# An antibody Fv against a Caldicellulosiruptor regulatory domain protein

The binder covered a surface of mixed character on its target, a regulatory domain protein from Caldicellulosiruptor. Helices presented isoleucines bordered by charged side chains, beside a loop bearing both polar and nonpolar residues. Target and binder were modeled together, and all structures and binding outcomes here were predicted rather than measured.

Target: MKKIELLKQDMDKVIKEIFMIAIDILGGPKKLVEYKRLTWLASLMEAIFVIYLHNEENKSADEIAEFLGISSQTAKTILQSKPEYAQMKLENSESSEKTHIAGGIAKIAYKKWKEENEKGSMAV

Starting binder: VH: QVQLQQPGAELVRPGASVKLSCKASGYNFDFHFMNWFKQRPDQGLEWIGRIYPFEGDAHYNQKFKDKAILTVDRSSSTAYMQLSSLTSEDSAVYYCTRNGLPILPFDPLDYWGQGTSVTVSS VL: DVVMTQTPLSLPVSLGDQASISCRSSQTLLDDDGINYLHWYLQKPGQSPKLLIYKASNRASGVPDRFSGSGSGTDFTLKISRVEAEDLGVYFCSQSLTELPTFGGGTKLEIK

Computed backbone of the complex, before any changes:
Amino acid sequence: MKKIELLKQDMDKVIKEIFMIAIDILGGPKKLVEYKRLTWLASLMEAIFVIYLHNEENKSADEIAEFLGISSQTAKTILQSKPEYAQMKLENSESSEKTHIAGGIAKIAYKKWKEENEKGSMAV
Amino acid sequence: QVQLQQPGAELVRPGASVKLSCKASGYNFDFHFMNWFKQRPDQGLEWIGRIYPFEGDAHYNQKFKDKAILTVDRSSSTAYMQLSSLTSEDSAVYYCTRNGLPILPFDPLDYWGQGTSVTVSS
Amino acid sequence: DVVMTQTPLSLPVSLGDQASISCRSSQTLLDDDGINYLHWYLQKPGQSPKLLIYKASNRASGVPDRFSGSGSGTDFTLKISRVEAEDLGVYFCSQSLTELPTFGGGTKLEIK
């Protein structure tokens, strides 16, 4: 019980760390406001969770959907997202594309976080 | 404060190669596209290409695809452009410059290096 | 390639005058997002270009308010309300709408 709760707390901390990287990728706080990117923040948190659970916890889209209380299609769309598509469409996207684009940005943030943790003896 | 540092001059012989450097500081080097431009005397600027340091993938003006190779060293926050098979037509000032928003290749070029003057002479 | 045409090529002025520089593109620079991907740079003698105006009308950080940009689509204008000595140099317009960014040929602002 307490071991499971500690693992849950560690996961929340990691998700926040990846989320802060994603904020920097969107240009940081001033650029988020200036370029009207605040609406991305909720979708990014969701996408980061999906990508983390898949890559670090080896969960399937269906298992992730059950764990997070989201649709399996949302989890699948995020897992199938392409970072290069997000780079092309971030400034000029339809609302129907937002899940895919958020997934792409989250993958960039996750990859950066993973690199920092593999250098991990200096974990800062 | 953002800075892009380039060496001032290179004198090279025809047929040789040169590797130009651009050392970045004051921002997250990984996520801003780095662009390279050629400027000959009294002329406009020609885009050579850009590189995304985080992935190392480069995109080139077709005119320069056989002339220039763009690379980065992320650990030193340094971008490089190698110019090959130099001729007098390659004598120019070469600038590095970054895109202003992370991950986007289409934003304006908000910071420029001081330029490297390349002179190709026999 | 998007061709950027600037007029005039040379603009002699007296200090304190208003200056106006025109830029025309071979295709519209107004994208579906309602933004014009047209930018203005100043290159002072012996220096690299510096961003003045981005997305047609937005002043870059530290640029005095005597600089203003206007226009849309294919026709754009840079105005300097009262020219000062530090404003002298070559002005370039550029586009970033396409994968191949292109620059105008420049307008040299110089003293009469």

HC and LC denote the Fv's heavy and light chains, each numbered sequentially. Every variant was built on, and compared with, the current lead, initially the starting binder.

## The helical patch and the CDR-H3 loop

The first variant combined HC Phe31Tyr with HC Ile103Ser, and predicted binding was greatly reduced. Phe31 had rested against target Ile25, Ile108 and Lys112. Ile103 had also met target Ile25, while packing against target Gln87 and hydrogen-bonding to it through the backbone. The variant could not be placed reliably, leaving its contacts unknown. Both replacements brought hydroxyls to a largely nonpolar patch, where shedding their water may have been costly.

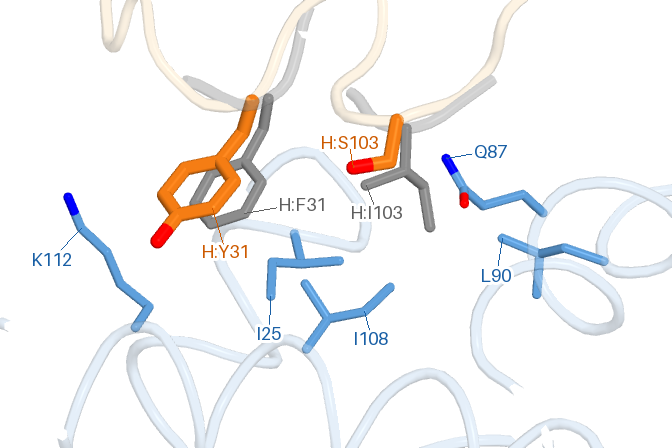
HC Phe31Tyr and Ile103Ser are overlaid on the earlier pose near target Ile25, Gln87, Ile108 and Lys112, with old side chains gray, new ones orange and target residues blue. Dashes in these pictures mark polar contacts in a single prediction; the text follows the consensus of the predictions, so the two can differ.

With HC Pro105Met and LC Tyr54Ser, computed binding went down. Pro105 had only grazed target Gln87, and framework residue Tyr54 had brushed target Glu34 and Tyr35. No dependable pose emerged. Such light contacts explained little, although proline may have held CDR-H3 in shape.

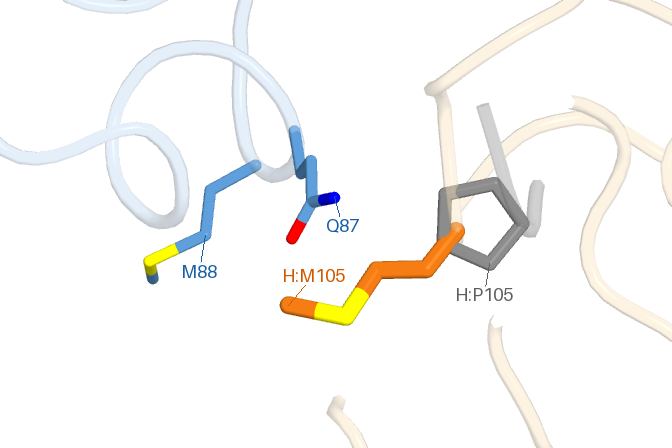
HC Pro105Met is shown near target Gln87 and Met88.

## The binder's rim along the target loop

A variant carrying HC Tyr52Phe, LC Asp31His and LC Leu97Phe was predicted to bind more tightly. The replaced positions kept much the same contacts: HC 52 skimmed target Gln87 and Ile108, LC 31 skimmed target Asn92, and LC 97 had no persistent partner. Elsewhere, HC Phe33 gained packing with target Gln87 and HC Phe106 with target Met88, while HC Ile103 lost its backbone hydrogen bond. The benefit may have come from a shift in fit, with no single replacement clearly responsible. All three entered the current lead.

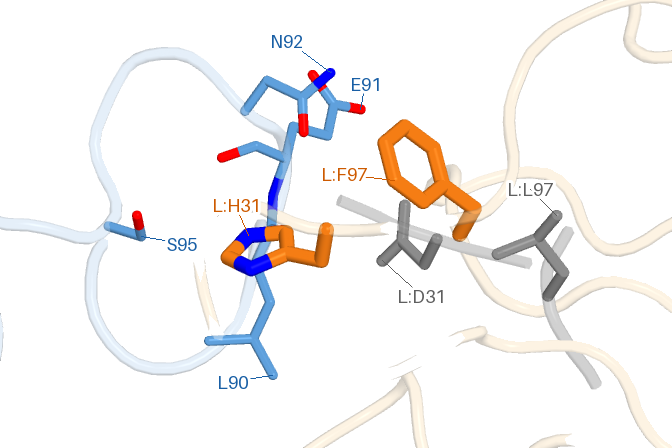
LC Asp31His and Leu97Phe are shown with target Leu90, Glu91, Asn92 and Ser95.

HC Asp57Leu together with HC Asp107Val left predicted binding essentially unchanged. Leu57 reached target Glu84, where aspartate had made no lasting contact, but Val107 gave up the hydrogen bond to target Tyr35. HC Ile103 recovered its bond to target Gln87, and HC Pro105 settled against target Met88. Gains and losses may have canceled, and neither replacement was kept.

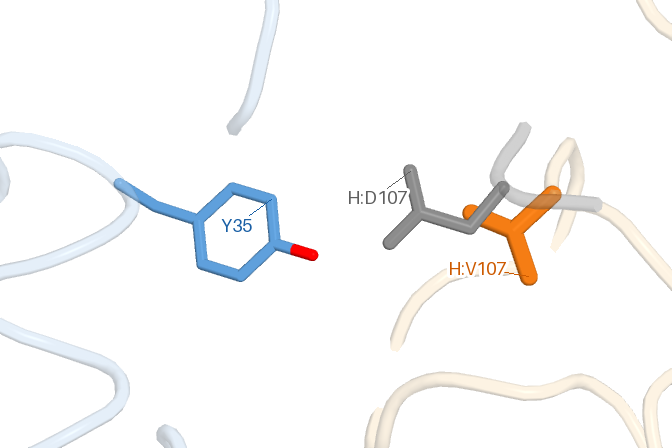
HC Asp107Val is shown beside target Tyr35.

## The target's helical residues and their charged border

Computed binding fell sharply with HC Phe52Tyr, Glu55Arg and Leu104Pro. Glu55 had formed a salt bridge with target Lys111, whereas Phe52 had lightly touched target Gln87 and Ile108, and Leu104 target Ala86. The new complex was too uncertain to interpret. Arginine facing lysine would be expected to repel, and proline could have distorted CDR-H3, but these effects were not separated.

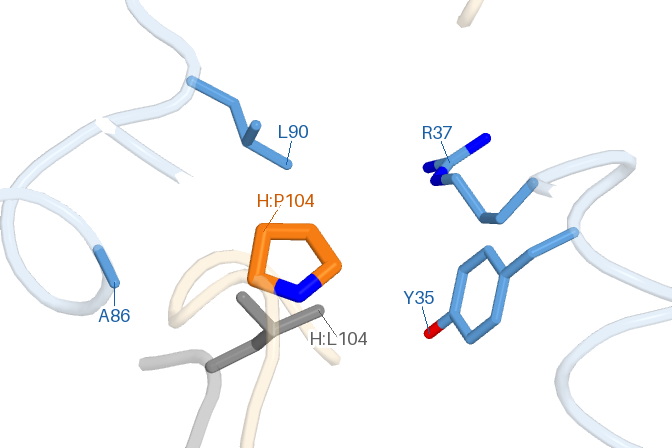
HC Leu104Pro is overlaid on the earlier pose among target Tyr35, Arg37, Ala86 and Leu90.

The variant with HC Phe31Ile and LC Phe97Leu was predicted to bind far more weakly, and it had no credible pose. Phe31 had spanned target Ile25, Ile108 and Lys112, while Phe97 had lacked a stable contact. Isoleucine is nonpolar but shorter and branched. Taken with the tyrosine variant, this suggested a site suited to a flat, nonpolar ring, though position 31 was never changed alone.

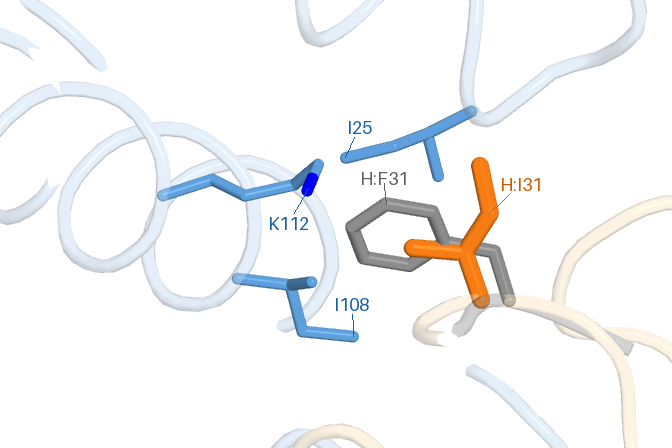
HC Phe31Ile is shown against target Ile25, Ile108 and Lys112.

Pairing HC Pro102Gly with LC Asp32Thr greatly reduced predicted binding. Pro102 had lain against target Ile25 and Leu26, and Asp32 had made no consistent contact. The variant's placement was unresolved. Glycine removes proline's packing surface and frees the backbone, so a looser CDR-H3 was a plausible cause.

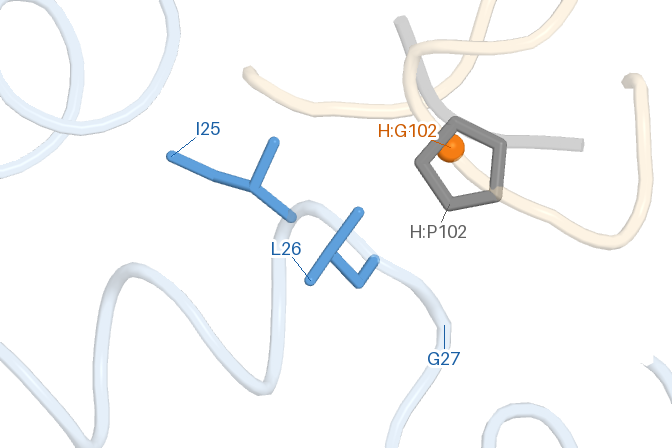
HC Pro102Gly is shown with target Ile25, Leu26 and Gly27.

## Around target Gln87 and Glu91

For HC Phe33Leu with LC Asp33Thr, computed binding went up. The smaller leucine only brushed target Gln87, where phenylalanine had packed. Threonine came into light contact with target Glu91 and Asn92, which aspartate had not steadily touched, and HC Ile103 regained its backbone hydrogen bond to target Gln87. Removing a negative charge near the glutamate may have helped, as may the extra room at HC 33. This variant became the current lead.

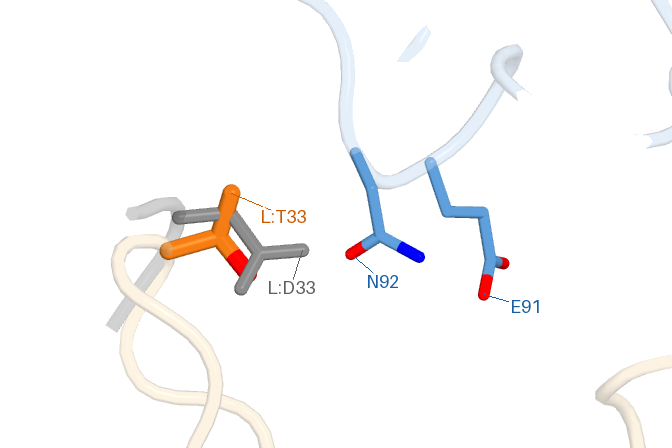
LC Asp33Thr is shown near target Glu91 and Asn92.

HC Leu33Tyr and HC Phe52Tyr together gave a variant predicted to bind much more weakly. In the current lead, Phe52 had packed against target Gln87, with Leu33 just touching it. No trustworthy arrangement was found for the variant. Two tyrosines may have crowded this spot or buried hydroxyls without partners.

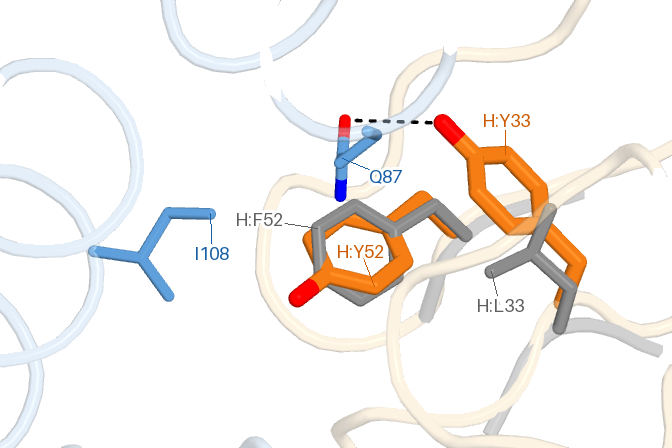
HC Phe52Tyr and Leu33Tyr are shown with target Gln87 and Ile108.

## The two flanks of the site

Predicted binding was severely reduced by HC Phe54Asp with LC His31Leu. Phe54 had covered target Ile108, Lys111, Lys112 and Glu115, and His31 had both packed against and hydrogen-bonded to target Asn92. The resulting pose was unreliable. Although lysines might seem to invite aspartate, the ring had probably been using their nonpolar stems. Leucine, meanwhile, could not supply histidine's hydrogen bond.

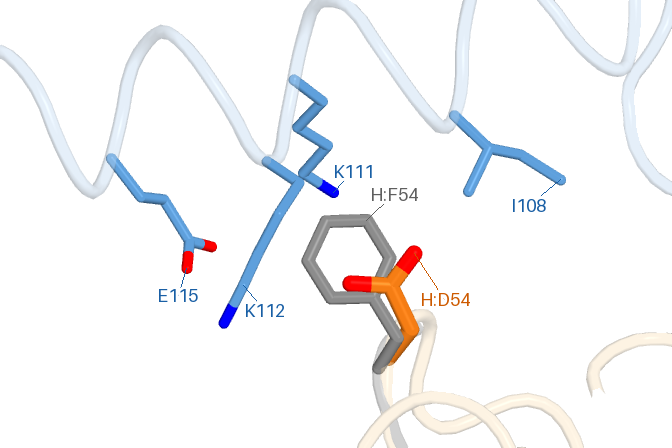
HC Phe54Asp is overlaid on the earlier pose beside target Ile108, Lys111, Lys112 and Glu115.

The conservative pair HC Leu101Ile and LC Tyr37Phe lowered computed binding. Ile101 retained leucine's contact with target Tyr35 but lost target Lys31. Phe37 packed against target Asn92 but lacked the hydroxyl for tyrosine's hydrogen bonds to target Glu91 and Asn92. HC Pro102 also left target Ile25, HC Ile103 gained target Leu26, and LC His31 shifted its hydrogen bond to the backbone of target Asn92. Both altered branching and the missing hydroxyl could have contributed.

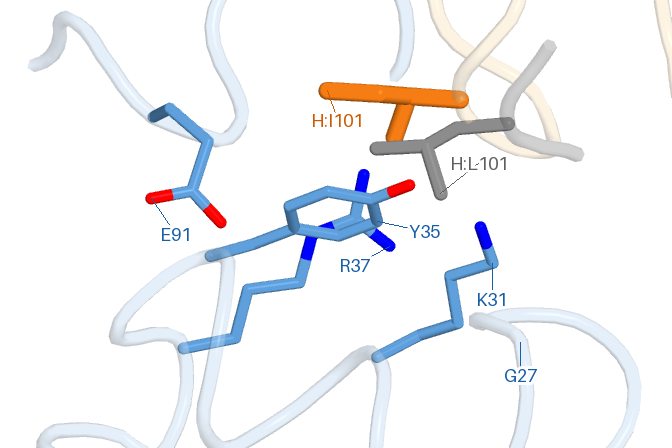
HC Leu101Ile is shown with target Gly27, Lys31, Tyr35, Arg37 and Glu91.

## CDR-H2 and CDR-H3 against the helix and loop

When HC Phe52Tyr accompanied HC Pro105Arg, computed binding dropped steeply. Both original residues had packed against target Gln87, and the variant had no well-defined pose. Arginine added bulk and charge while removing proline's backbone restraint. Every return to Tyr52 had coincided with a large loss, but always alongside other replacements, and the starting binder had accommodated it.

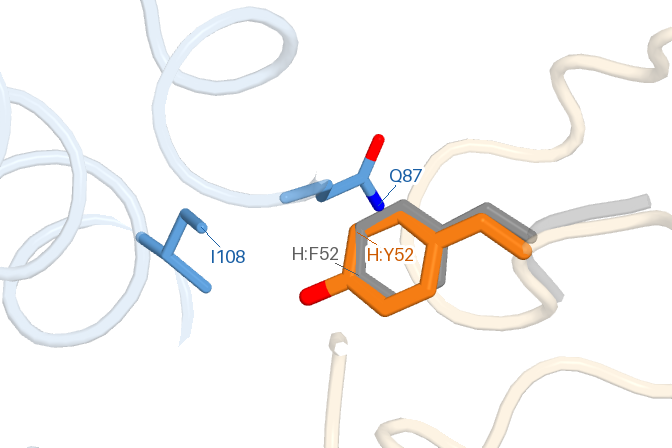
HC Phe52Tyr is shown near target Gln87 and Ile108.

A variant with HC Phe54Leu and LC His31Asp was predicted to bind far more weakly. Its contacts could not be assigned. Leucine may have been too small to cover target Ile108, Lys111, Lys112 and Glu115 as Phe54 had, and aspartate replaced histidine's contact at target Asn92 with a negative charge near target Glu91. Both variants at HC 54 also changed LC 31, so either position could have explained the losses.

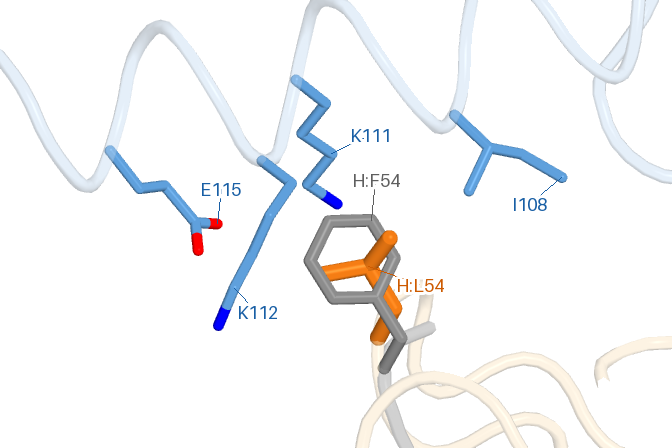
HC Phe54Leu is shown against target Ile108, Lys111, Lys112 and Glu115.

With HC Gly100Ser and HC Leu104Asn, predicted binding improved. Position 100 had no regular target contact before or after. Asn104 kept leucine's packing with target Leu90 but released target Glu91. HC Leu33, Arg50 and Phe52 now gathered against target Tyr85, while target Gln87 lost its packing with HC Phe52 and Pro105 and its hydrogen bond with HC Ile103. The pair apparently favored a different seating of the target loop, and both replacements were kept.

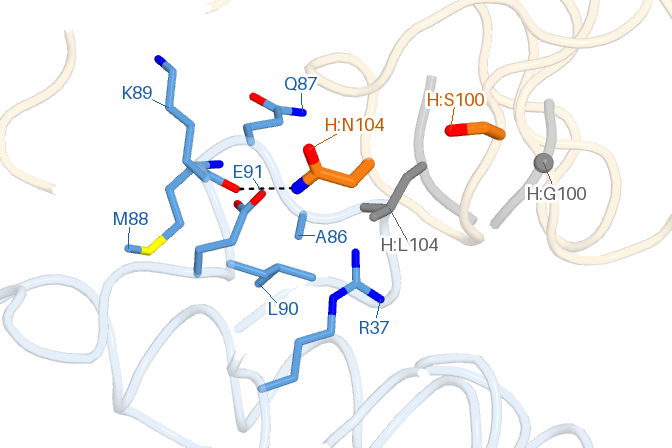
HC Leu104Asn and Gly100Ser are shown with target Arg37 and the loop from Ala86 to Glu91.

## What the target wants

That last variant was the best overall, predicted to bind far more tightly than the start, with moderate confidence in its interface. It carried HC Phe33Leu, Tyr52Phe, Gly100Ser and Leu104Asn, plus LC Asp31His, Asp33Thr and Leu97Phe.

Final binder: VH: QVQLQQPGAELVRPGASVKLSCKASGYNFDFHLMNWFKQRPDQGLEWIGRIFPFEGDAHYNQKFKDKAILTVDRSSSTAYMQLSSLTSEDSAVYYCTRNSLPINPFDPLDYWGQGTSVTVSS VL: DVVMTQTPLSLPVSLGDQASISCRSSQTLLHDTGINYLHWYLQKPGQSPKLLIYKASNRASGVPDRFSGSGSGTDFTLKISRVEAEDLGVYFCSQSFTELPTFGGGTKLEIK

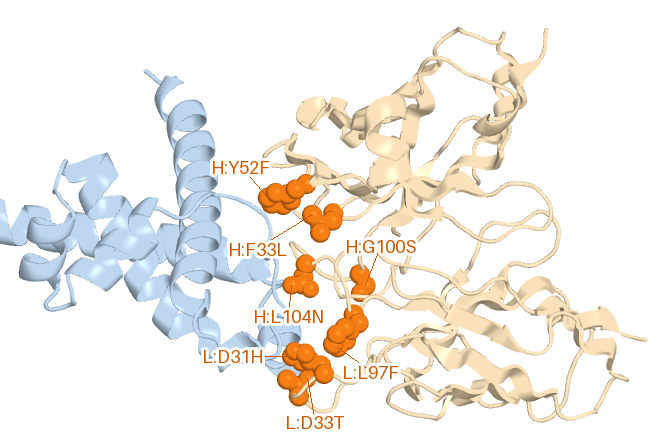
The whole final complex is shown with the target pale blue, the binder pale orange and side chains differing from the start as orange spheres.

The predictions favored nonpolar cover over target Ile25 and Ile108, supplied by phenylalanines at HC 31, 52 and 54, with HC Pro102 and Ile103. Nearby, HC Leu101 lay against target Lys31 and Tyr35. The final model had complementary charges at the border: HC Asp30, Glu55, Arg74 and Asp107 paired with target Lys112, Lys111, Glu115 and Arg37, respectively.

On the target loop, Tyr85 was surrounded by HC Leu33, Arg50, Phe52, His59, Ile103 and Pro105. Target Lys89 met the rings of HC Phe106 and LC His31, Tyr37 and Phe97, while target Glu91 took a hydrogen bond from LC Tyr37 and a salt bridge from LC Lys55.

Because replacements always came in groups, advice on single positions remained inference. The predictions weighed against shrinking the HC phenylalanines at the helical patch or making them polar, replacing the CDR-H3 prolines, facing target Lys111 with a positive charge, and removing LC hydrogen-bond donors near target Glu91 and Asn92.